# Substitutions in an antibody Fv against a Fusobacterium tetratricopeptide repeat protein

The target, a tetratricopeptide repeat protein from Fusobacterium or possibly one domain of it, had this sequence: MAANYEKMGDYENAAKYYFKVITEENRRDTWIYKKAGAVFKKIGKYVEALDCYKKAKEFNGKNSSKEIDAEIAWLERKMK

The starting antibody Fv had these variable domains: VH: EVQLVESGGGLVQPGGSLRLSCAASGFGILKLYIHWVRQAPGKGLEWVASILSFFGSKYYADSVKGRFTISADTSKNTAYLQMNSLRAEDTAVYYCARQKFGLEIDYWGQGTLVTVSS VL: DIQMTQSPSSLSASVGDRVTITCRASQSILNDLAWYQQKPGKAPKLLIYSASSLQSGVPSRFSGSRSGTDFTLTISSLQPEDFATYYCQQYYMYPYTFGQGTKVEIK

Modelled complex:
């Protein structure tokens, strides 16, 4: 469902769908939070994007991700 | 019916502490932001803090960082603002407000007055 | 921090007047701008969100518009219940910030 919205360029509905999946299915994996973060960032919802990426980092556990860290840093700098 | 009811305000001396409560009904607070926004007497509105319980996210205004702690108990459907090291400039009506993820602030409580005075 | 510069600070108007209140953001906030109405002793009430969208239950005489970082609240025909203080607020990024308010008073 969300991939179809993204392919269509309907990022606002993609964002809604990702958040729905995360909260209703109680998803606890890095991938879904990264996808949601990217889509919220694309539509200029930076607070929401930051929340998603921080959660992605939490679920990544001890594994580092330069991508996730870079997104968090960019978003935090934007909100400075 | 959507309601937010603040409580816990009162008169406190500088350096003192208070805990404010924001009891929600008609909706669950788990998946949305709860904000605290204050208004000094005769003044404008100032955002204070935010929580999104599902994500464990908390944010604070610089003016309160280190002194105030926002929290929530989703089993009681209630958010809290623990205010420590209170100063005269913290005197205000404190409102709680909700914001659905990705949307706007759409509901405000009635407010609770905090007066910090010698 | 994003500063919201609201003008005027106050205005006097008569019932039936067209009232315009402006808000300027110190940087781009896209459409993440809300307008609130507040009456003495009461909580703020949402009028406009996303710069121009009318909140459910708000009379159609209220409207919002955006030109770049300049935002406008318009009341097309002021009614007795519209005498209040109005605030703009950006919710683009933390800290969320408000304009200083515009008090609309009866002439």
């Amino acid at each position: 469902m969300a991939a179809n919205y993204e392919k269509m360029g309907d990022y606002e509905n993609a964002a809604k769908y990702y958040f729905k999946v995360i909260t209703e299915e109680n998803r606890r994996d890095t991938w879904i939070y990264k996808k949601a973060g990217a889509v919220f960032k694309k539509i200029g919802k930076y607070v929401e994007a930051l929340d998603c990426y921080k959660k992605a980092k939490e679920f990544n556990g001890k594994n580092s991700s330069k991508e996730i860290d870079a997104e968090i840093a960019w978003l935090e700098r934007k909100m400075k | 019916e959507v309601q937010l009811v603040e409580s816990g305000g009162g008169l406190v001396q500088p350096g003192g502490s208070l805990r404010l409560s924001c009891a929600a009904s008609g909706f669950g607070i788990l998946k949305l932001y709860i904000h605290w926004v204050r208004q000094a007497p005769g003044k404008g509105l100032e955002w204070v803090a935010s929580i999104l319980s599902f994500f464990g996210s908390k944010y604070y205004a610089d003016s309160v960082k280190g002194r105030f702690t926002i929290s929530a108990d989703t089993s009681k459907n209630t958010a809290y603002l623990q205010m420590n090291s209170l100063r005269a400039e913290d005197t205000a009506v404190y409102y709680c407000a909700r914001q659905k993820f990705g949307l706007e602030i759409d509901y405000w409580g009635q407010g609770t007055l905090v007066t910090v005075s010698s | 921090d994003i500063q919201m510069t609201q003008s005027p600070s106050s205005l006097s108007a008569s019932v039936g007047d067209r009232v315009t209140i402006t808000c300027r953001a110190s940087q781009s906030i896209l459409n993440d701008l809300a307008w609130y109405q507040q009456k003495p002793g009461k909580a703020p009430k949402l009028l406009i969100y996303s710069a121009s969208s009318l909140q459910s239950g708000v009379p159609s005489r209220f409207s919002g518009s955006r030109s770049g970082t300049d935002f406008t609240l318009t009341i097309s025909s002021l009614q007795p219940e519209d005498f209040a203080t109005y605030y703009c607020q950006q919710y683009y990024m933390y800290p969320y910030t408000f304009g200083q308010g515009t008090k609309v008073e009866i002439k």

The site was mostly helical. It combined nonpolar and aromatic target residues, including Phe19, Phe40, Tyr46 and Val47, with charged ones such as Glu48, Asp51 and Lys55, and a loop supplied Gly44 and Lys45.

Antibody residues are marked HC (heavy chain) or LC (light chain) and numbered sequentially along each chain. A script made each mutant from the parent, meaning the best design up to that point. All structures and changes in binding were computed, and none was measured.

## 1. LC Asp32 to Pro

LC Asp32, in CDR-L1, formed a salt bridge with target Lys45. Its replacement by proline was predicted to be harmless but no improvement, so the parent was kept. Proline lay against Lys45, and new hydrogen bonds joined the HC Gly102 backbone to target Lys45 and LC Tyr92 to target Tyr46. These may have offset the lost charge pair.

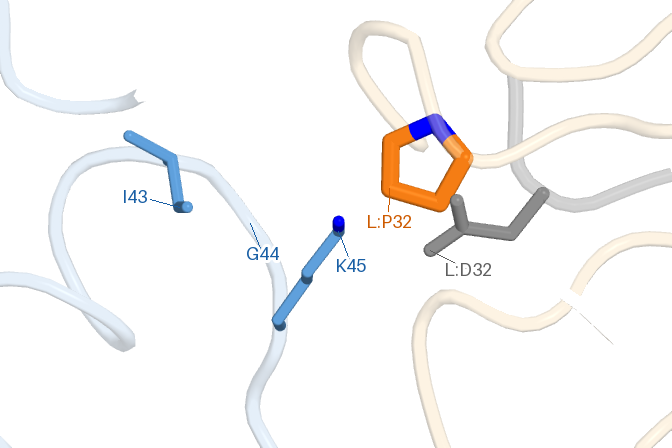
LC Asp32 (gray) to Pro (orange), with target Ile43, Gly44 and Lys45 in blue. Throughout, dashed lines are the polar contacts of just the one model drawn; the text counts only contacts that most of the models share.

## 2. HC Lys31 to Ser and HC Ser57 to Asn

HC Lys31 in CDR-H1 rested on target Thr23, and HC Ser57 in CDR-H2 hydrogen-bonded to target Asp51. The mutant was a poorer predicted binder and was dropped. It could not be placed reliably on the target, leaving the cause unresolved.

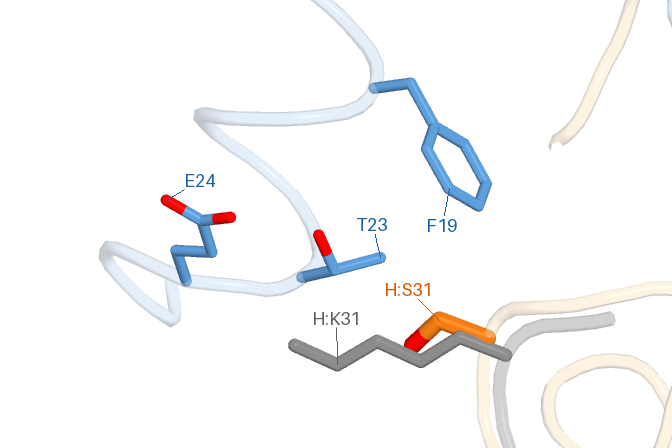
HC Lys31 to Ser, with target Phe19, Thr23 and Glu24.

## 3. LC Tyr92 to Glu

LC Tyr92, in CDR-L3, lay against target Tyr46. Predicted affinity increased with glutamate, and this mutant became the parent. The contact with Tyr46 persisted, so it did not require a ring. A slimmer, more polar side chain may have suited the position, although the contacts alone did not explain the gain.

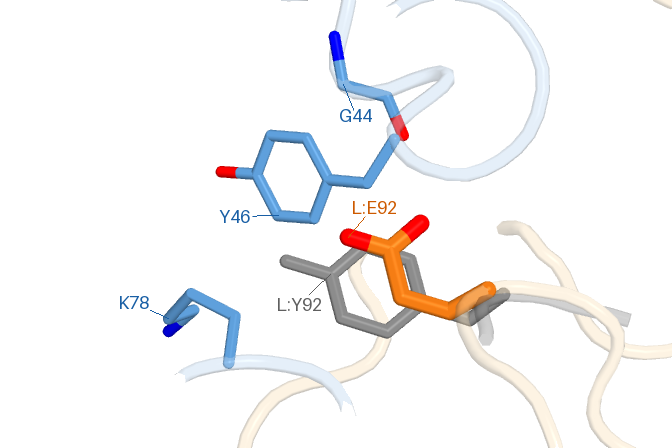
LC Tyr92 to Glu, beside target Gly44, Tyr46 and Lys78.

## 4. HC Ser57 to Val

HC Ser57 hydrogen-bonded to target Asp51. With valine there, the mutant scored far below the parent and was discarded. No dependable complex emerged. Valine has no hydroxyl to offer a carboxylate, which may have mattered in this particular parent.

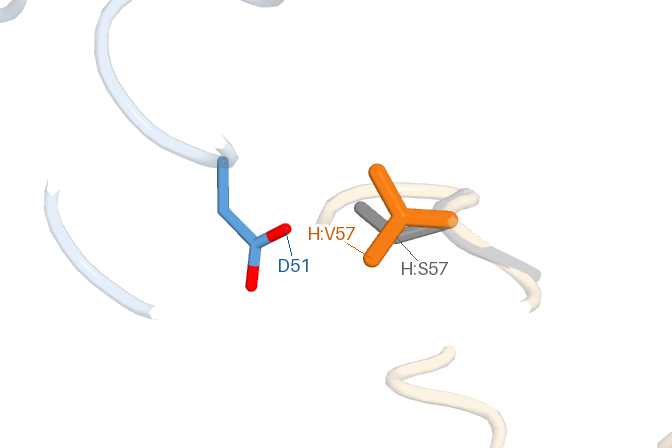
HC Ser57 to Val, beside target Asp51.

## 5. HC Phe55 to Ser and LC Tyr91 to Phe

HC Phe55 in CDR-H2 nestled among target Phe19, Tyr33, Asp51, Cys52 and Lys55, whereas LC Tyr91 in CDR-L3 only grazed target Lys45. By the model, the mutant was much less likely to bind, and the parent stayed. Its placement was uncertain. Losing the well-surrounded HC ring was a plausible cause, but the two substitutions were not separated.

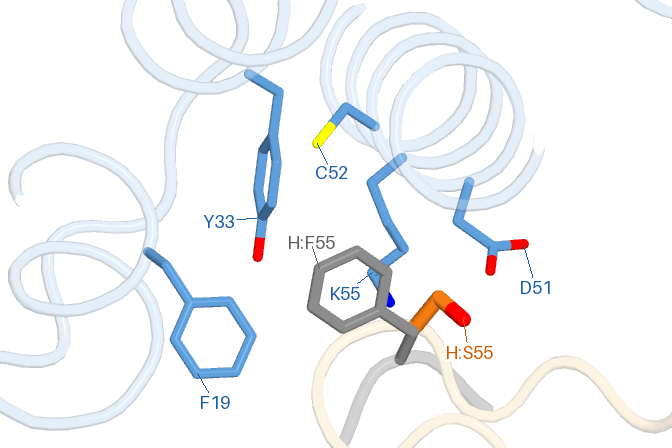
HC Phe55 to Ser, among target Phe19, Tyr33, Asp51, Cys52 and Lys55.

## 6. HC Tyr33 to Thr and LC Asp32 to Asn

HC Tyr33 in CDR-H1 touched target Val47 and hydrogen-bonded to target Asp51, while LC Asp32 paired with target Lys45. Together the substitutions were predicted to be helpful, and both were carried forward.

The antibody shifted on the target. HC Thr33 made no consistent contact, LC Asn32 hydrogen-bonded to the backbone of target Ile43, and HC Tyr59 moved from target Asp51 to Val47. Unlike aspartate, asparagine can donate a hydrogen bond to a backbone carbonyl. That may have favored the new arrangement, though neither substitution could be credited alone.

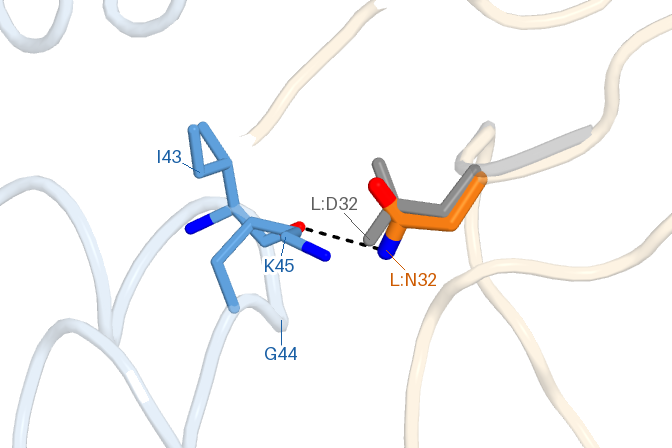
LC Asp32 to Asn, with the old binder superimposed on the new pose near target Ile43, Gly44 and Lys45.

## 7. HC Phe101 to Leu and LC Tyr49 to Asn

HC Phe101 in CDR-H3 now lay against target Lys16, Phe19 and Lys20, and the framework residue LC Tyr49 brushed target Lys16. Predicted affinity decreased sharply, and the mutant was set aside. The model found no convincing complex. Leucine may have been a poor stand-in for the broad ring, but the framework substitution could also have contributed.

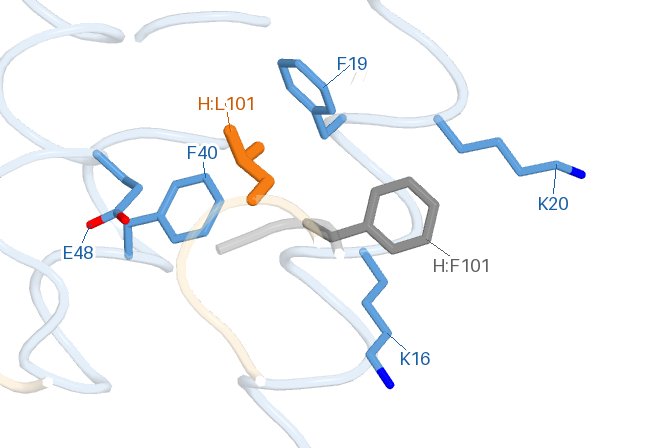
HC Phe101 to Leu, with target Lys16, Phe19, Lys20, Phe40 and Glu48.

## 8. HC Leu52 to Lys

HC Leu52, in CDR-H2, made glancing contact with target Val47, Glu48 and Asp51. Lysine was predicted to be very harmful and was not kept. No reliable structure was available to show why. Despite the nearby acids, its charge may have been shielded from water without reaching a partner.

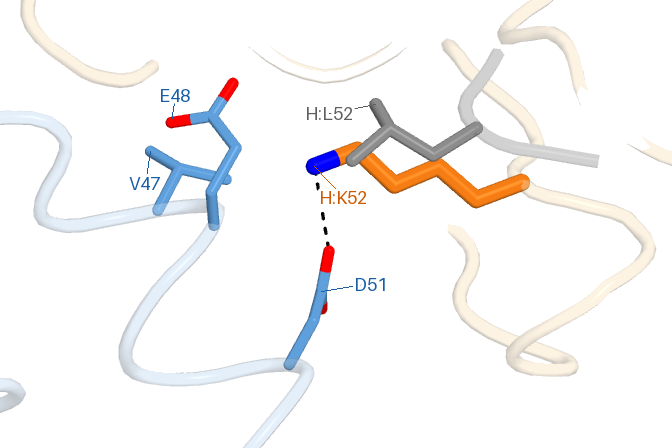
HC Leu52 to Lys, near target Val47, Glu48 and Asp51.

## 9. HC Phe55 to Asp and LC Asn32 to Asp

HC Phe55 contacted target Phe19, Asp51, Cys52 and Lys55, and LC Asn32 bonded to the backbone of target Ile43. The mutant was a far poorer predicted binder, so the parent remained. Its binding geometry was unresolved. Exchanging a ring for a carboxylate beside target Asp51 probably cost packing and added repulsion, although the LC reversion may have shared the blame.

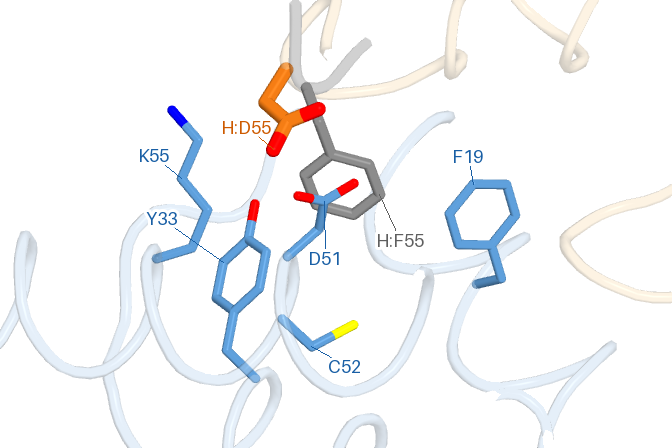
HC Phe55 to Asp, with the mutant superimposed on the earlier pose among target Phe19, Tyr33, Asp51, Cys52 and Lys55.

## 10. LC Glu92 to Gln

LC Glu92 rested on target Tyr46. The glutamine mutant scored above the parent and replaced it. LC Gln92 reached target Gly44 as well as Tyr46, while HC Phe54, HC Phe55 and LC Asn32 gained contacts with target Asn26, Tyr33 and Lys45, respectively. Because glutamate and glutamine are similar in size, the gain probably reflected the change from a charge to a neutral amide.

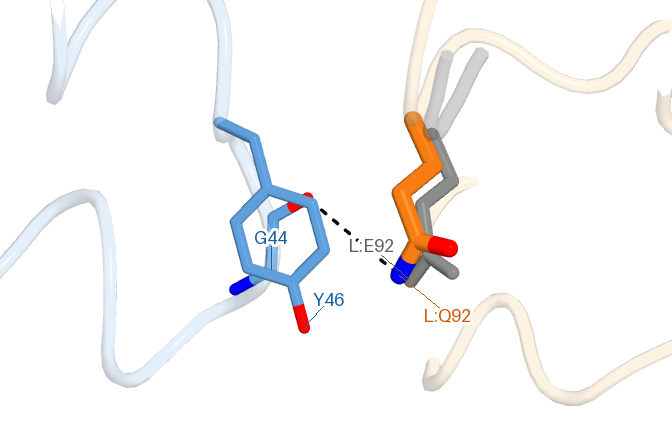
LC Glu92 to Gln, beside target Gly44 and Tyr46.

## 11. HC Phe54 to Met and HC Leu103 to Phe

HC Phe54 in CDR-H2 covered target Ile22, Thr23, Asn26 and Tyr33, and HC Leu103 in CDR-H3 met target Glu12, Lys16 and Lys45. Predicted affinity decreased greatly, and neither substitution was retained. Methionine kept only Thr23, the new phenylalanine lost Glu12, and a salt bridge from HC Glu104 to target Lys16 disappeared. New LC hydrogen bonds apparently did not compensate.

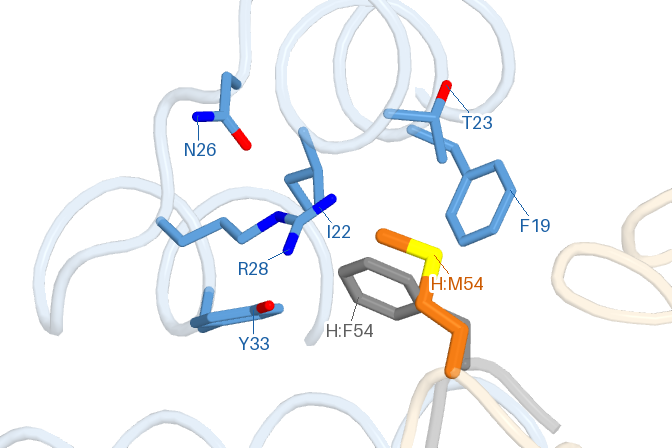
HC Phe54 to Met, with target Phe19, Ile22, Thr23, Asn26, Arg28 and Tyr33.

## 12. LC Leu30 to Arg and LC Tyr91 to Glu

LC Leu30 in CDR-L1 touched target Ile43, while LC Tyr91 lay against target Lys45 and bonded to it through its own backbone. The mutant scored far below the parent and was dropped.

Yet arginine gained a hydrogen bond to target Tyr46, and glutamate a salt bridge with target Lys45. The cost of stripping water from the new charges, or the loss of a hydrogen bond from LC Tyr96 to that lysine, may have outweighed these gains.

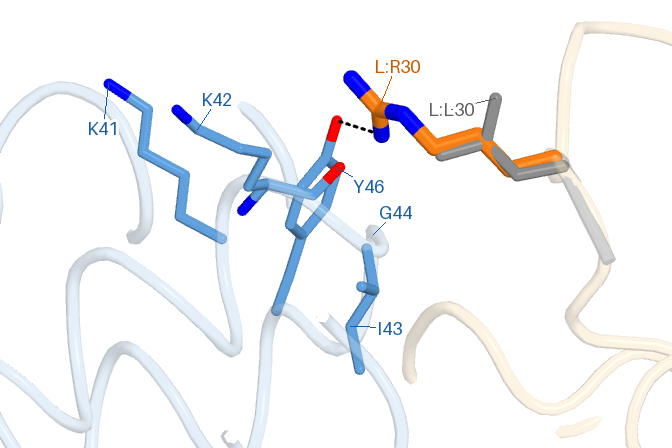
LC Leu30 to Arg, near target Lys41, Lys42, Ile43, Gly44 and Tyr46.

## 13. LC Tyr96 to Lys

LC Tyr96, in CDR-L3, hydrogen-bonded to target Lys45. By the model, lysine made binding much less likely, and tyrosine was kept. The new side chain lost that bond and merely skimmed target Val47. Placing a positive charge near the target's lysine probably added to the cost.

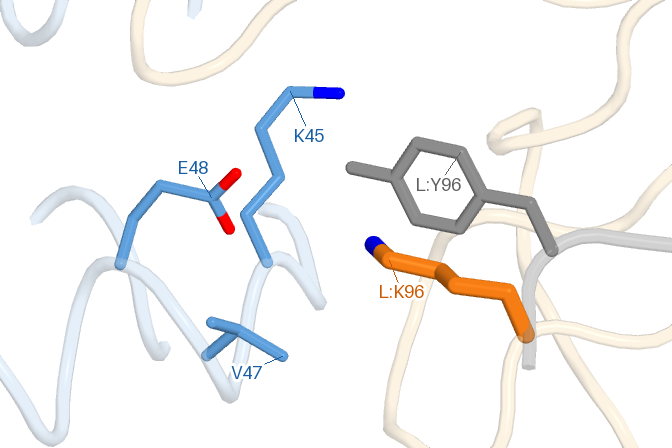
LC Tyr96 to Lys, with target Lys45, Val47 and Glu48.

## 14. HC Thr33 to Tyr and HC Ser57 to Val

HC Thr33 had no lasting target contact, and HC Ser57 hydrogen-bonded to target Asp51. The double mutant was a better predicted binder and became the parent. The restored HC Tyr33 bonded to Asp51, which HC Val57 only grazed. The HC Phe55 backbone gained a bond to target Lys55, and HC Phe101 reached target Phe40.

Tyrosine alone could not explain why valine was now tolerated, because mutant 4 had also carried both. The two designs differed only at LC positions 32 and 92, where amides had replaced acids, suggesting that the effect of valine depended on the LC background.

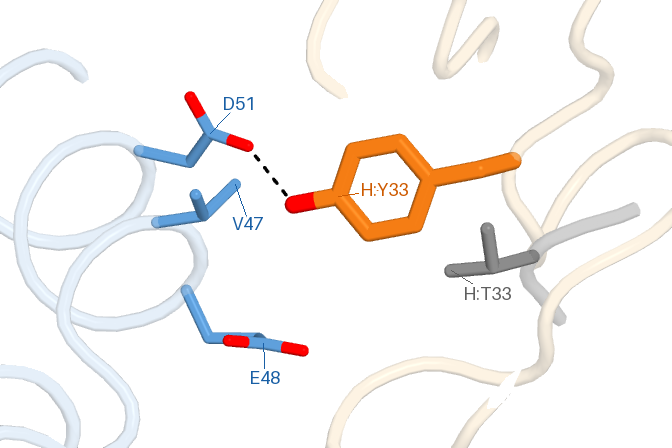
HC Thr33 to Tyr, near target Val47, Glu48 and Asp51.

## 15. LC Gln92 to Trp

LC Gln92 lay against target Tyr46. Tryptophan was predicted to be very harmful and was rejected. It still touched Tyr46, so the contacts gave no explanation. Together with the earlier gain on removing tyrosine, the result suggested that bulky rings fitted this position poorly.

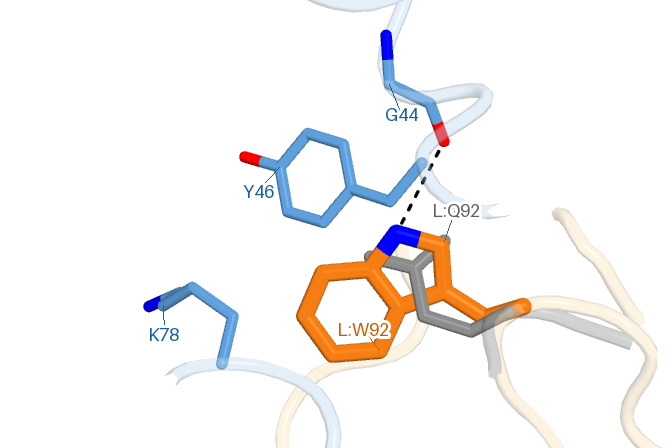
LC Gln92 to Trp, beside target Gly44, Tyr46 and Lys78.

## 16. HC Leu52 to Val and LC Tyr94 to Ser

HC Leu52 lightly touched target Asp51, and LC Tyr94 in CDR-L3 pressed against target Val47. Shortening both caused a large decrease in predicted affinity, so the parent stayed. Valine still grazed Asp51, but serine only brushed target Val47 and Met79. HC Phe55 also lost its contact with target Cys52 and its bond to target Lys55. Looser packing, from either substitution or both, was a likely cause.

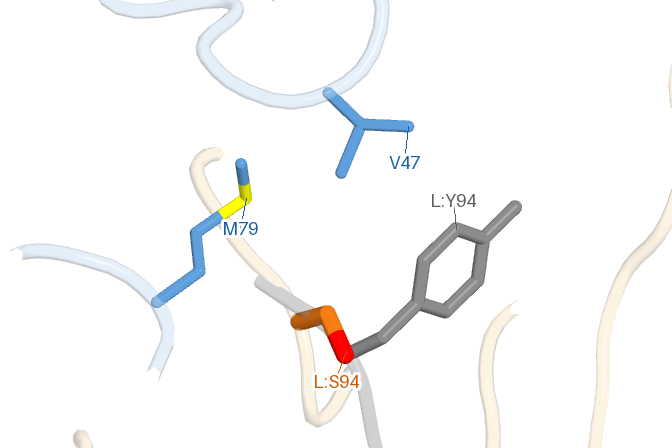
LC Tyr94 to Ser, with target Val47 and Met79.

## 17. HC Phe55 to Pro

HC Phe55 sat among target Phe19, Tyr33, Asp51, Cys52 and Lys55, with its backbone bonded to Lys55. The proline mutant scored far below the parent and was discarded. The antibody shifted, and proline touched only Lys55. Proline lacks the aromatic ring and constrains the backbone, and the loss of that ring was a likely cause shared with the serine and aspartate mutants.

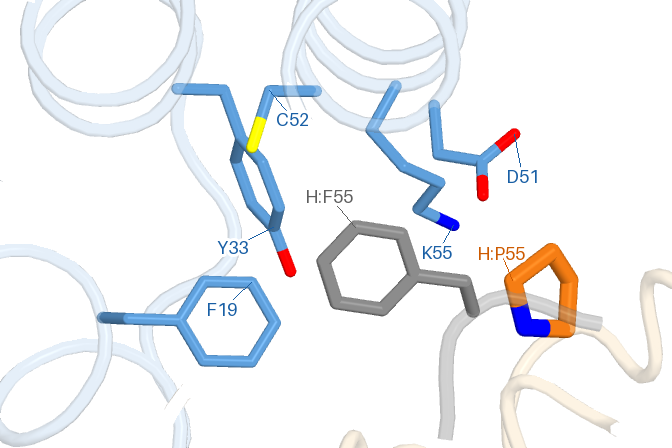
HC Phe55 to Pro, among target Phe19, Tyr33, Asp51, Cys52 and Lys55.

## The best design and what the predictions favored

Mutant 14 was the best design, a far better predicted binder than the start, with a confidently modelled interface. Its net substitutions were HC Ser57 to Val, LC Asp32 to Asn and LC Tyr92 to Gln.

Its sequence was: VH: EVQLVESGGGLVQPGGSLRLSCAASGFGILKLYIHWVRQAPGKGLEWVASILSFFGVKYYADSVKGRFTISADTSKNTAYLQMNSLRAEDTAVYYCARQKFGLEIDYWGQGTLVTVSS VL: DIQMTQSPSSLSASVGDRVTITCRASQSILNNLAWYQQKPGKAPKLLIYSASSLQSGVPSRFSGSRSGTDFTLTISSLQPEDFATYYCQQYQMYPYTFGQGTKVEIK

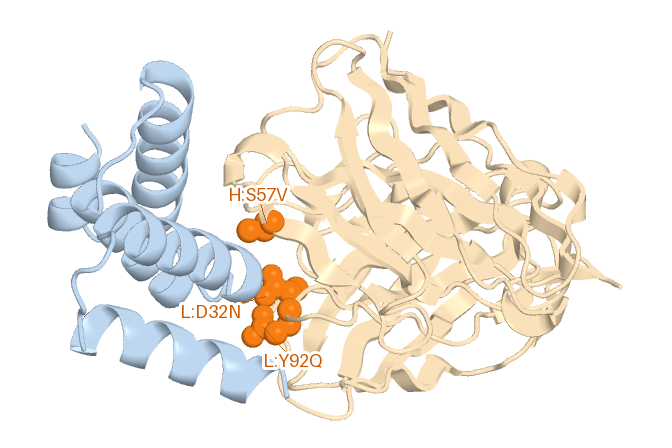
The whole final complex, with the target pale blue, the binder pale orange and the side chains that differ from the start as orange spheres.

The predictions favored an aromatic core, with HC Phe55 and HC Phe101 both against target Phe19 and Cys52. The evidence was firmest for HC Phe55, which was also substituted alone. Around that core, HC Tyr33 and HC Tyr59 donated hydrogen bonds to target Asp51, the HC Gly102 backbone bonded to target Glu48, LC Tyr94 covered target Val47, and LC Met93 met target Lys78 and Met79.

Near target Gly44, Lys45 and Tyr46, the predictions favored neutral amides: glutamine at LC 92 and, less certainly, asparagine at LC 32, where the original salt bridge was dispensable. They disfavored removing the HC Phe55 ring, placing a bulky aromatic at LC 92, and introducing lysine at HC 52 or LC 96. Paired substitutions that added charges at LC 30 and 91, altered HC 54 and 103, or shortened HC 52 and LC 94 also fared badly. Valine at HC 57 was accepted only in the design carrying both LC amides, so it was no general preference of this target.